The target is a bacterial nuclear transport factor 2 family protein.

Target sequence: MSTEDVVNHHLALFGAGDVDATMEDYTDDSVLILPDATLTGLSTIRAAFTDFYEGLFKPGTYEFTMDRTEVSGDTGYILWHSTNLGADVKLGTDTFVIRDGKIVVQTFAALIEEK

Starting nanobody, numbered sequentially like the target: QVQLVESGGGLVQAGDSLRLACAASGINIIFYTMGWFRQAPGKEREYIARITPLSSKTYYADSVKGRYTISRDNAKNTAYLQMNSLKPEDTANYYCAAGRGYSKSFRESDVDYWGQGTQVTVSS

Co-folded model of the target and the binder:
């Protein structure tokens, strides 16, 4: 799968809120970097997506808008925003580093405004 | 399953400092609003501080602003409340609280999980 294919696959699964399918794009060496935590490996990353899908990004409770997508070599980049229950994400951004069809590094940052 | 366990309470003198800890299990506190409430004898439980999910913004009730600091250590899955310049009126049971959602105010109705409380007694 190309870098673009992996990023698009991840976004579709994130929208569906399917933790098991989401985790197929990661490995035990994968790193998810949040503004104030770094999560490494399948177990820890799985717990993070479970919390996203039970909370801020629970399927059917938010509206997501993609503002920009860029792919350069093994790197994918997105800018987005969303309206969510109890908060809005005024600016969200992720960067994906893809190796062998898997996300080996992902960053996430979001400007969250409580309602 | 989900447990919030407070520690660090005790008997201190006016002007002293204490640090409370809230060790969590069964949740990842980075995705929760973590907060502290207190209940003095014969009074309603009152909100005193919170720290938001992900962005870690902190907020305080006017009664403790400037004297108390909330923080968390995500690696230890533990929230803290540093209490400085303690007064006899700070005597209360202190409760750790966790809520999944976002809210501009953190009321008891926003709390999904409570600790059992830890007593802080400040003598004059």

All structures and binding changes here are computational predictions, not measurements.

## Position 100

With tyrosine in place of the binder's Arg100, affinity for the target will probably fall sharply. In CDR3, the arginine forms salt bridges with the target's Asp51 and Glu54. Tyrosine has no positive charge to offer these acids, which may be why the variant has no reliable placement. The starting design remains the parent, meaning the best design so far.

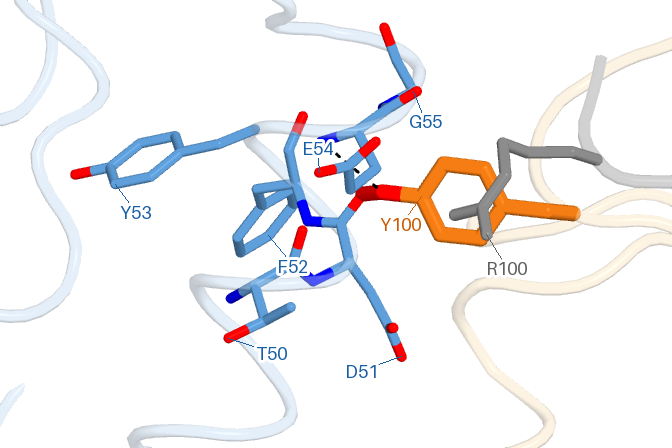
Tyrosine in place of Arg100 near the target's Asp51 and Glu54, with the old side chain gray, the new one orange and target residues blue. Throughout, dashed lines are the polar contacts of just the one model drawn; the discussion ignores those that don't recur across predictions.

## Positions 31, 32, 54 and 102

This variant has histidine in place of Phe31, aspartate in place of Tyr32, tyrosine in place of Leu54 and aspartate in place of Tyr102. According to the prediction, it binds far worse than the parent and is dropped. The parent's Phe31, Leu54 and Tyr102 cover largely nonpolar target surface, including Phe52 and Ile112, while Tyr32 grazes the target's Asp51. Added polarity plausibly hurts, but no credible complex emerges and no single change can be blamed.

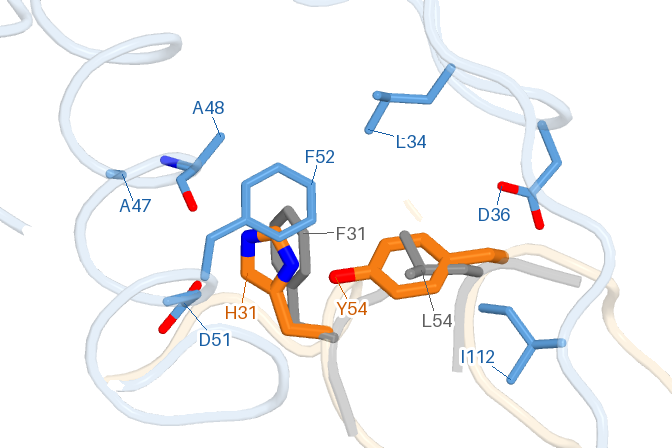
Tyrosine in place of Leu54 and histidine in place of Phe31, overlaid on the parent's pose near the target's Phe52 and Ile112.

## Position 54

Benchmarked against the parent, glutamine in place of Leu54 ranks far lower for predicted binding and is discarded. This CDR2 leucine rests against the target's Phe52 and Ile112. A polar amide probably suits that greasy patch poorly, and the variant finds no dependable position.

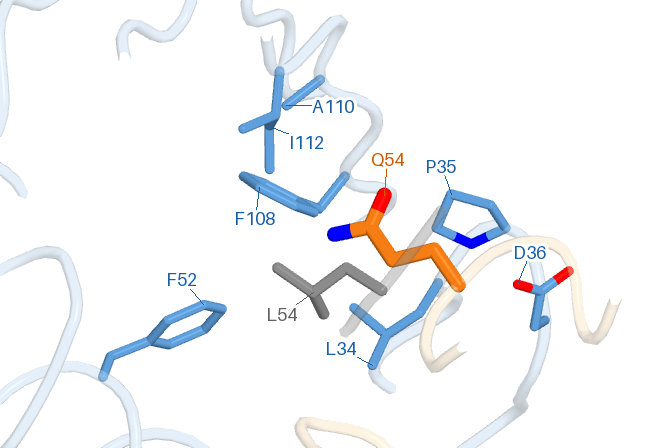
Glutamine in place of Leu54, near the target's Phe52, Phe108 and Ile112.

## Position 103

Once glycine is in place of Ser103, the binder is expected to grip more tightly, making this the new parent. Serine brushes the target's Glu114; glycine also brushes Gly86 and Lys115. Elsewhere, binder Arg72 loses its salt bridge to target Asp36, and binder Tyr102 its packing against Glu114. The contacts hardly explain the gain, though glycine may let CDR3 settle closer.

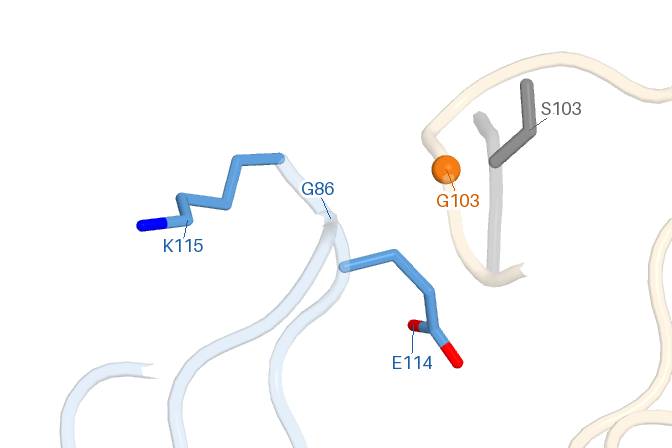
Glycine in place of Ser103, near the target's Gly86, Glu114 and Lys115.

## Position 28

If the binder takes leucine in place of Asn28, its complex is predicted to form about as readily as the parent's. This CDR1 position trades a glancing contact with the target's Asp51 for packing against Ala47, and binder Leu54 gains target Phe108. The extra contact brings no clear benefit, so the parent stays.

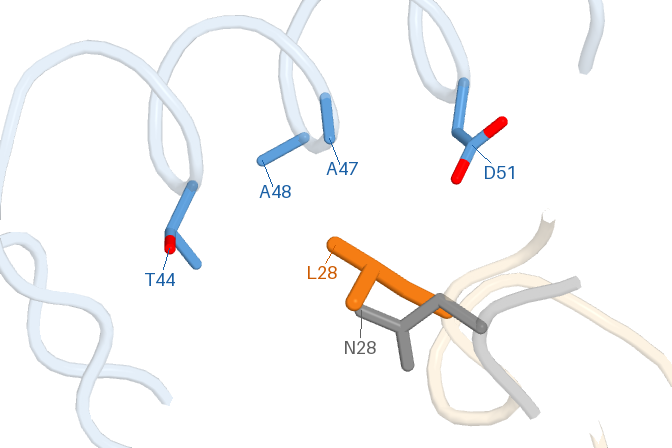
Leucine in place of Asn28, near the target's Ala47 and Asp51.

## Position 104

For the variant with threonine in place of Lys104, the modelled interface binds far worse, and the parent is kept. Lysine lies along the target's Glu114 and Lys115. Threonine lacks both its reach and its charge, possibly explaining why the variant cannot be placed with confidence.

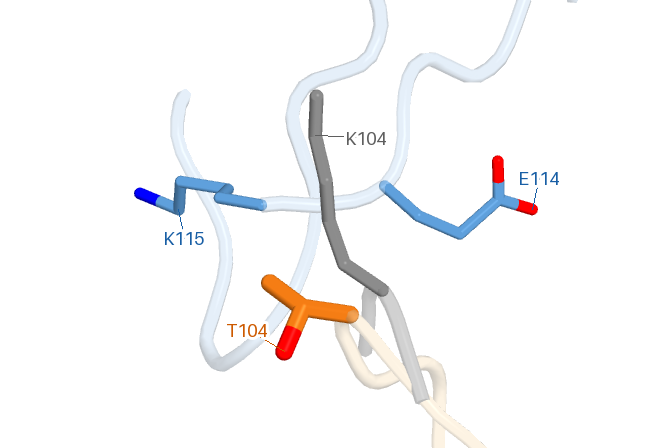
Threonine in place of Lys104, overlaid on the parent's pose beside the target's Glu114 and Lys115.

## Position 57

With methionine in place of Lys57, affinity will probably drop steeply, so lysine stays. This CDR2 lysine hydrogen-bonds to the backbone of the target's Ile112. Methionine is similarly long but its side chain cannot donate that bond, a likely reason the complex becomes uncertain.

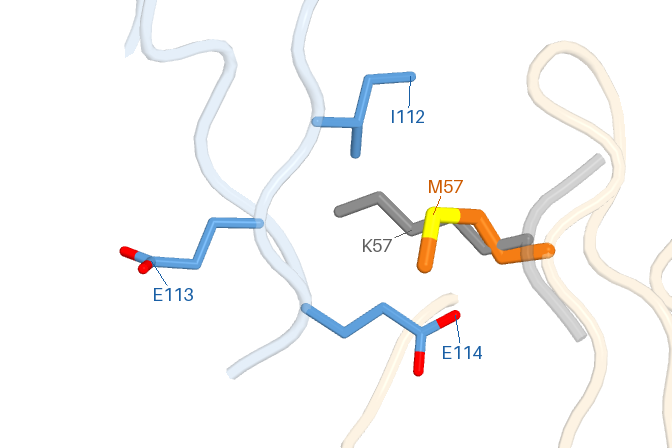
Methionine in place of Lys57, near the target's Ile112 and Glu114.

## Positions 54, 55, 103 and 104

Here tyrosine is in place of Leu54, aspartate in place of Ser55, serine in place of Gly103 and arginine in place of Lys104. The prediction has this variant binding far worse, and it is set aside. The binder shifts: Tyr54 leaves the target's Ile112 for Leu34, Ala48, Asp51 and Phe52, while Asp55 meets the target's Pro35. Ser103 has no lasting contact, and Arg104 exchanges the target's Glu114 and Lys115 for Gly86. The new contacts apparently fail to repay those lost.

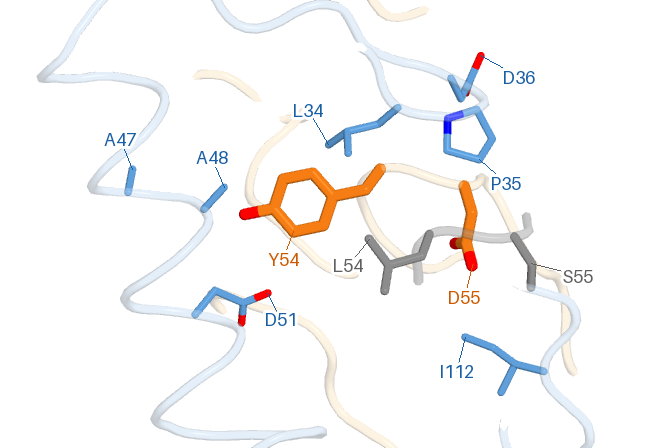
Tyrosine in place of Leu54 and aspartate in place of Ser55, near the target's Leu34, Pro35 and Ile112.

## Positions 56 and 103

Against the parent, a variant with aspartate in place of Ser56 and tyrosine in place of Gly103 ranks far lower for predicted binding. Ser56 hydrogen-bonds to the target's Asp36, which a second aspartate would tend to repel, and tyrosine may crowd the CDR3 loop. Either could explain the lack of a trustworthy complex, and neither is kept.

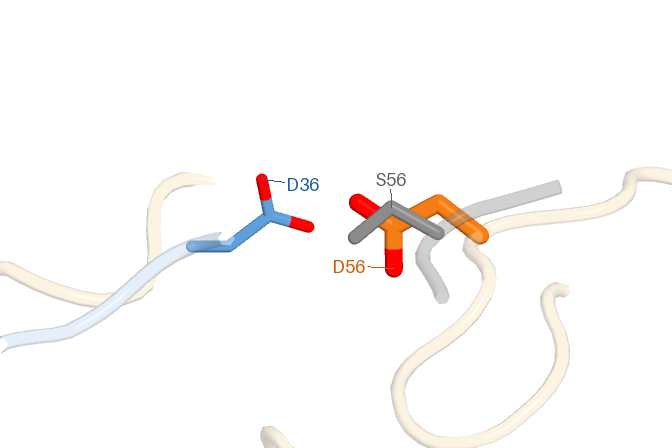
Aspartate in place of Ser56, beside the target's Asp36.

## Position 54 again

Once phenylalanine is in place of Leu54, the binder is expected to hold far more loosely, so leucine remains. Leucine sits against the target's Ile112, whereas the variant has no convincing placement. Since polar glutamine and nonpolar phenylalanine both fare badly, this site seems to demand shape as well as hydrophobicity.

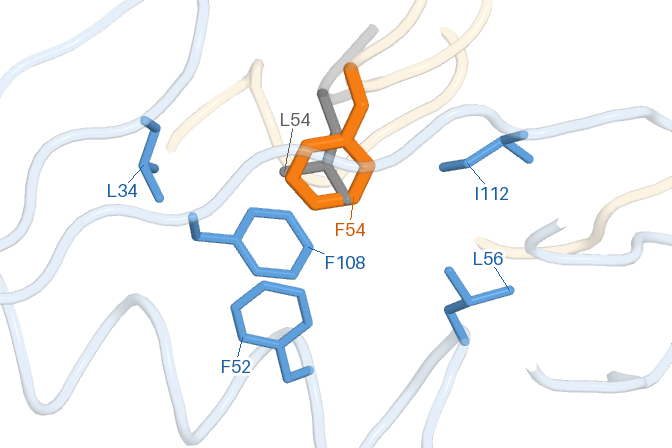
Phenylalanine in place of Leu54, near the target's Phe52, Phe108 and Ile112.

## Positions 28 and 30

If the binder takes leucine in place of Asn28 and valine in place of Ile30, its complex is predicted to form more readily. Both are carried forward. Leu28 again meets the target's Ala47, and Val30 keeps the target's Leu34 while swapping Asp36 for Ala37. Binder Phe31 and Leu54 gain target Leu39 and Phe108, respectively. Because Leu28 alone made little difference, the smaller valine seems to matter, perhaps by letting CDR1 seat better alongside the leucine.

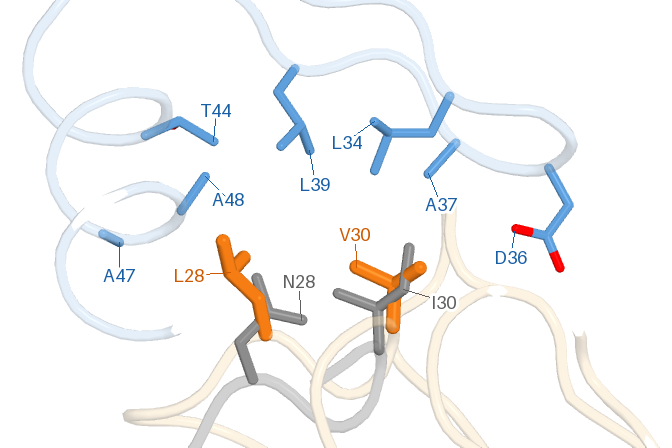
Valine in place of Ile30 and leucine in place of Asn28, near the target's Leu34, Ala37 and Ala47.

## Position 101

For the variant with lysine in place of Gly101, the modelled interface binds better, and it becomes the parent. Neither residue touches the target consistently, and binder Tyr59 loses a hydrogen bond to target Glu114. Contacts do not account for the gain, although extra positive charge may suit this acidic target.

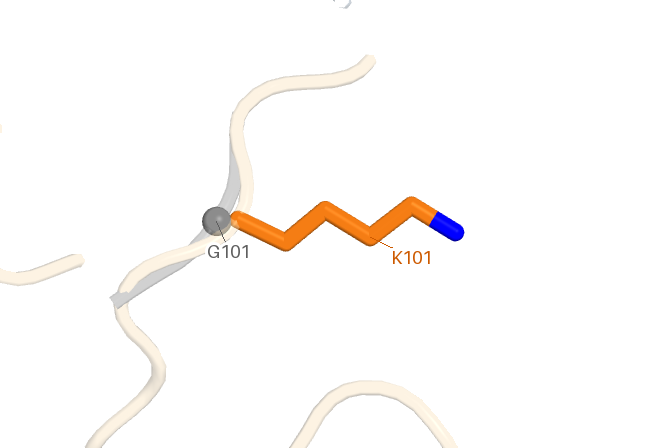
Lysine in place of Gly101, with no target residue close enough to draw.

## Positions 31, 53, 54 and 104

With leucine in place of Phe31, valine in place of Pro53, methionine in place of Leu54 and arginine in place of Lys104, affinity will probably decrease greatly. Leu31 misses the target's Leu34 and Leu39, which phenylalanine reached. Val53 changes little, Met54 adds the target's Phe52, and Arg104 trades side-chain packing for a backbone bond to the target's Lys115. Binder Lys57 also loses a salt bridge to target Glu114. The cause cannot be isolated, and the parent stands.

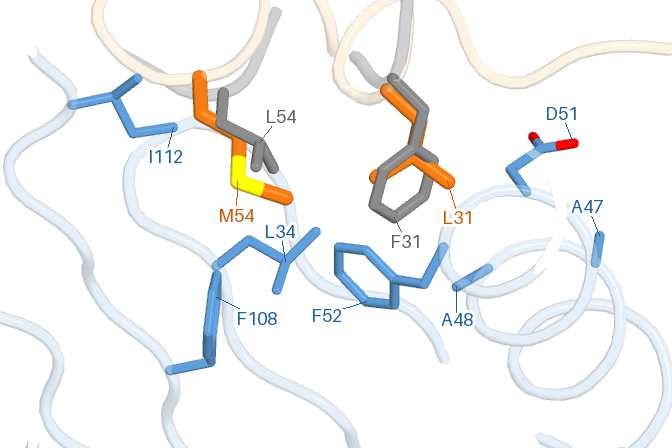
Leucine in place of Phe31 and methionine in place of Leu54, near the target's Leu34, Phe52 and Ile112.

## Position 31

According to the prediction, glycine in place of Phe31 leaves the binder far weaker than the parent, which is retained. The ring spans the target's Leu34, Leu39, Ala48, Asp51 and Phe52; glycine only skims Asp51. The binder's Val30, Thr52 and Ser56 lose contacts too. In this parent, gains elsewhere apparently cannot make up for those losses.

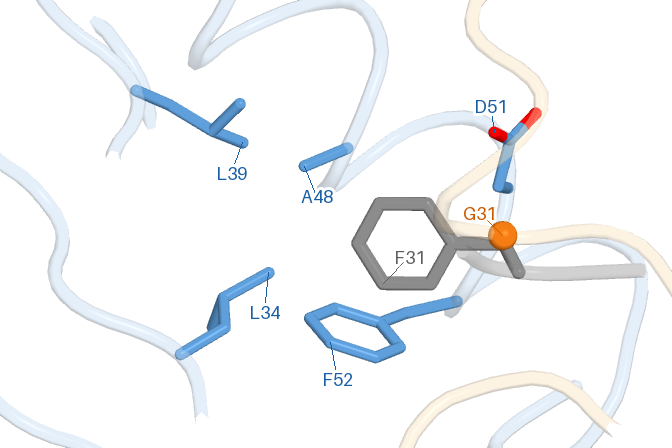
Glycine in place of Phe31, near the target's Leu34, Leu39 and Phe52.

## Position 32

Compared with the parent, histidine in place of Tyr32 ranks about equally for predicted binding and is not adopted. Both rings just graze the target's Asp51, consistent with a peripheral position.

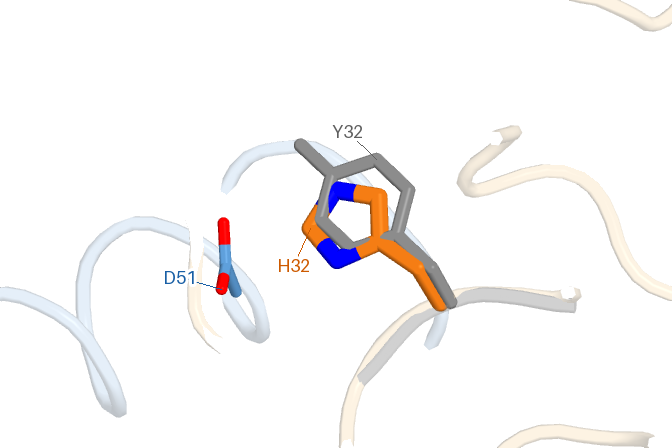
Histidine in place of Tyr32, beside the target's Asp51.

## Positions 28, 55, 59 and 103

Once valine is in place of Leu28, tyrosine in place of Ser55, glutamate in place of Tyr59 and serine in place of Gly103, the expected grip is far looser. Val28 gives up packing against the target's Thr44 and Ala47, Tyr55 only brushes the target's Ala110, and Glu59 makes no stable contact. Ser103 lacks the backbone hydrogen bond that glycine now makes with the target's Gly86. These losses may add up, and the variant is dropped.

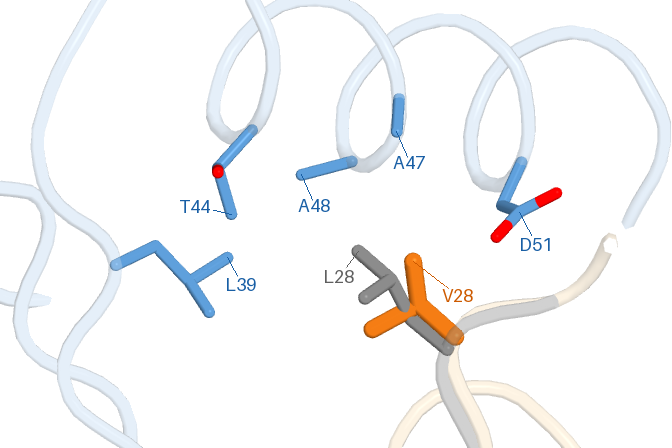
Valine in place of Leu28, near the target's Thr44 and Ala47.

## Positions 102 and 103

If the binder takes isoleucine in place of Tyr102 and asparagine in place of Gly103, its complex is predicted to form far less readily. Tyrosine covers the target's Leu56, Gly86, Ala87 and Ile112; isoleucine reaches just Leu56 and Glu114. Asn103 loses the bond to the target's Gly86. Both changes may loosen CDR3, and the parent stays.

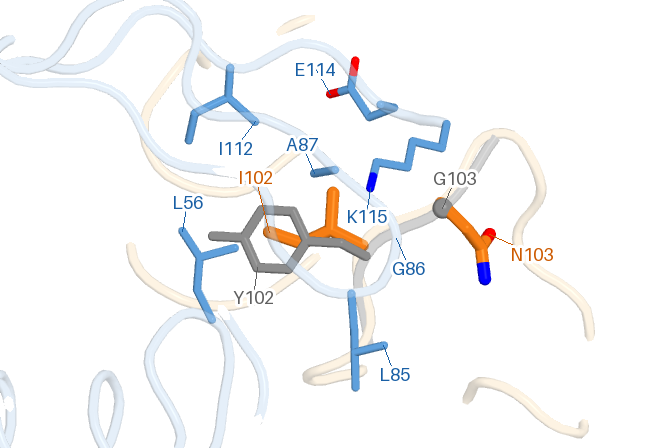
Isoleucine in place of Tyr102 and asparagine in place of Gly103, near the target's Leu56, Gly86 and Ile112.

## Positions 31, 32, 33 and 52

For the variant with glycine in place of Phe31, histidine in place of Tyr32, alanine in place of Thr33 and serine in place of Thr52, the modelled interface binds better. All four are carried forward. Gly31 again forfeits the ring's packing, His32 still grazes the target's Asp51, and position 33 still has no persistent contact.

Ser52 hydrogen-bonds to the target's Glu114, where threonine merely rested. The binder's Arg50 and Tyr59 also engage that glutamate as Lys57 releases it, and Leu54 gains the target's Phe52. This network may offset the missing ring. No single change earns the credit, but one that is costly alone can evidently belong to a favorable combination.

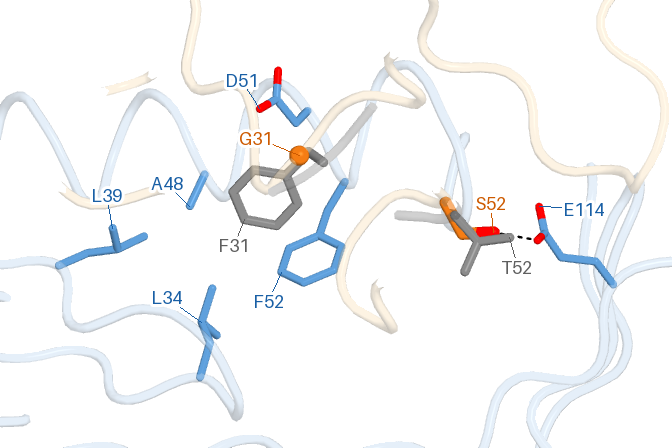
Glycine in place of Phe31 and serine in place of Thr52, with the target's Leu34, Phe52 and Glu114.

## Positions 53 and 54

With valine in place of Pro53 and glutamine in place of Leu54, affinity will probably plunge, and neither is kept. Proline only skims the target's Glu114, but leucine nestles among the target's Phe52, Phe108 and Ile112. The variant cannot be reliably positioned. Glutamine's earlier showing makes it the likelier cause, though losing proline could also relax the loop.

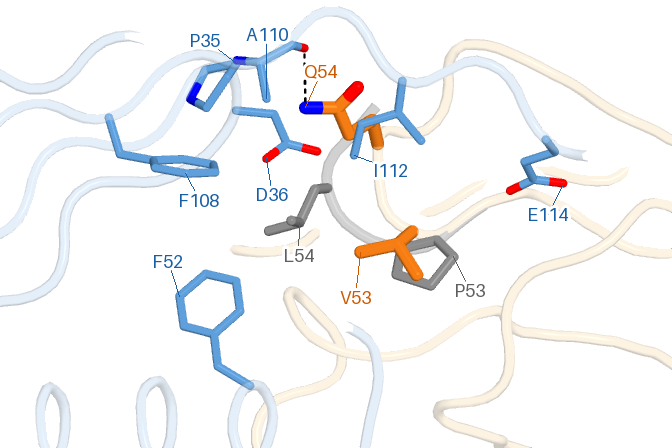
Glutamine in place of Leu54 and valine in place of Pro53, near the target's Phe52, Phe108 and Ile112.

## What this target wants

The best design carries Leu28, Val30, Gly31, His32, Ala33, Ser52, Lys101 and Gly103. It is predicted to bind far better than the starting nanobody, through a confidently modelled interface.

Final sequence: QVQLVESGGGLVQAGDSLRLACAASGILIVGHAMGWFRQAPGKEREYIARISPLSSKTYYADSVKGRYTISRDNAKNTAYLQMNSLKPEDTANYYCAAGRKYGKSFRESDVDYWGQGTQVTVSS

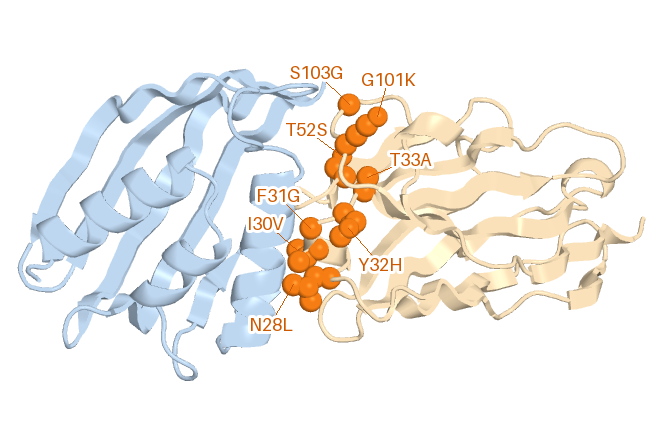
The final complex, with the target pale blue, the binder pale orange and side chains that differ from the start as orange spheres.

The predictions favor well-fitted hydrophobic side chains on the binder: Leu54 against the target's Phe52, Phe108 and Ile112, Val30 against Leu34 and Ala37, and Leu28 against the helix bearing Thr44 and Ala47. The binder's Tyr102 spreads a broad ring over the target's Leu56, Ala87 and Ile112.

They also favor positive charges and hydrogen-bond donors facing the target's acids. Binder Arg100 pairs with Asp51 and Glu54, binder Arg50, Ser52 and Tyr59 converge on Glu114, and binder Ser56 meets Asp36. The binder's Lys57, Gly103 and Lys104 bond to the target's backbone, while Lys101 helps without steady contact.

The predictions argue against glutamine or phenylalanine at binder position 54, against uncharged replacements like those tried at 57, 100 and 104, and against removing Phe31 on its own. New acidic residues and side chains at 103 also look unpromising, although acids and the larger residues at 103 were tried only alongside other changes.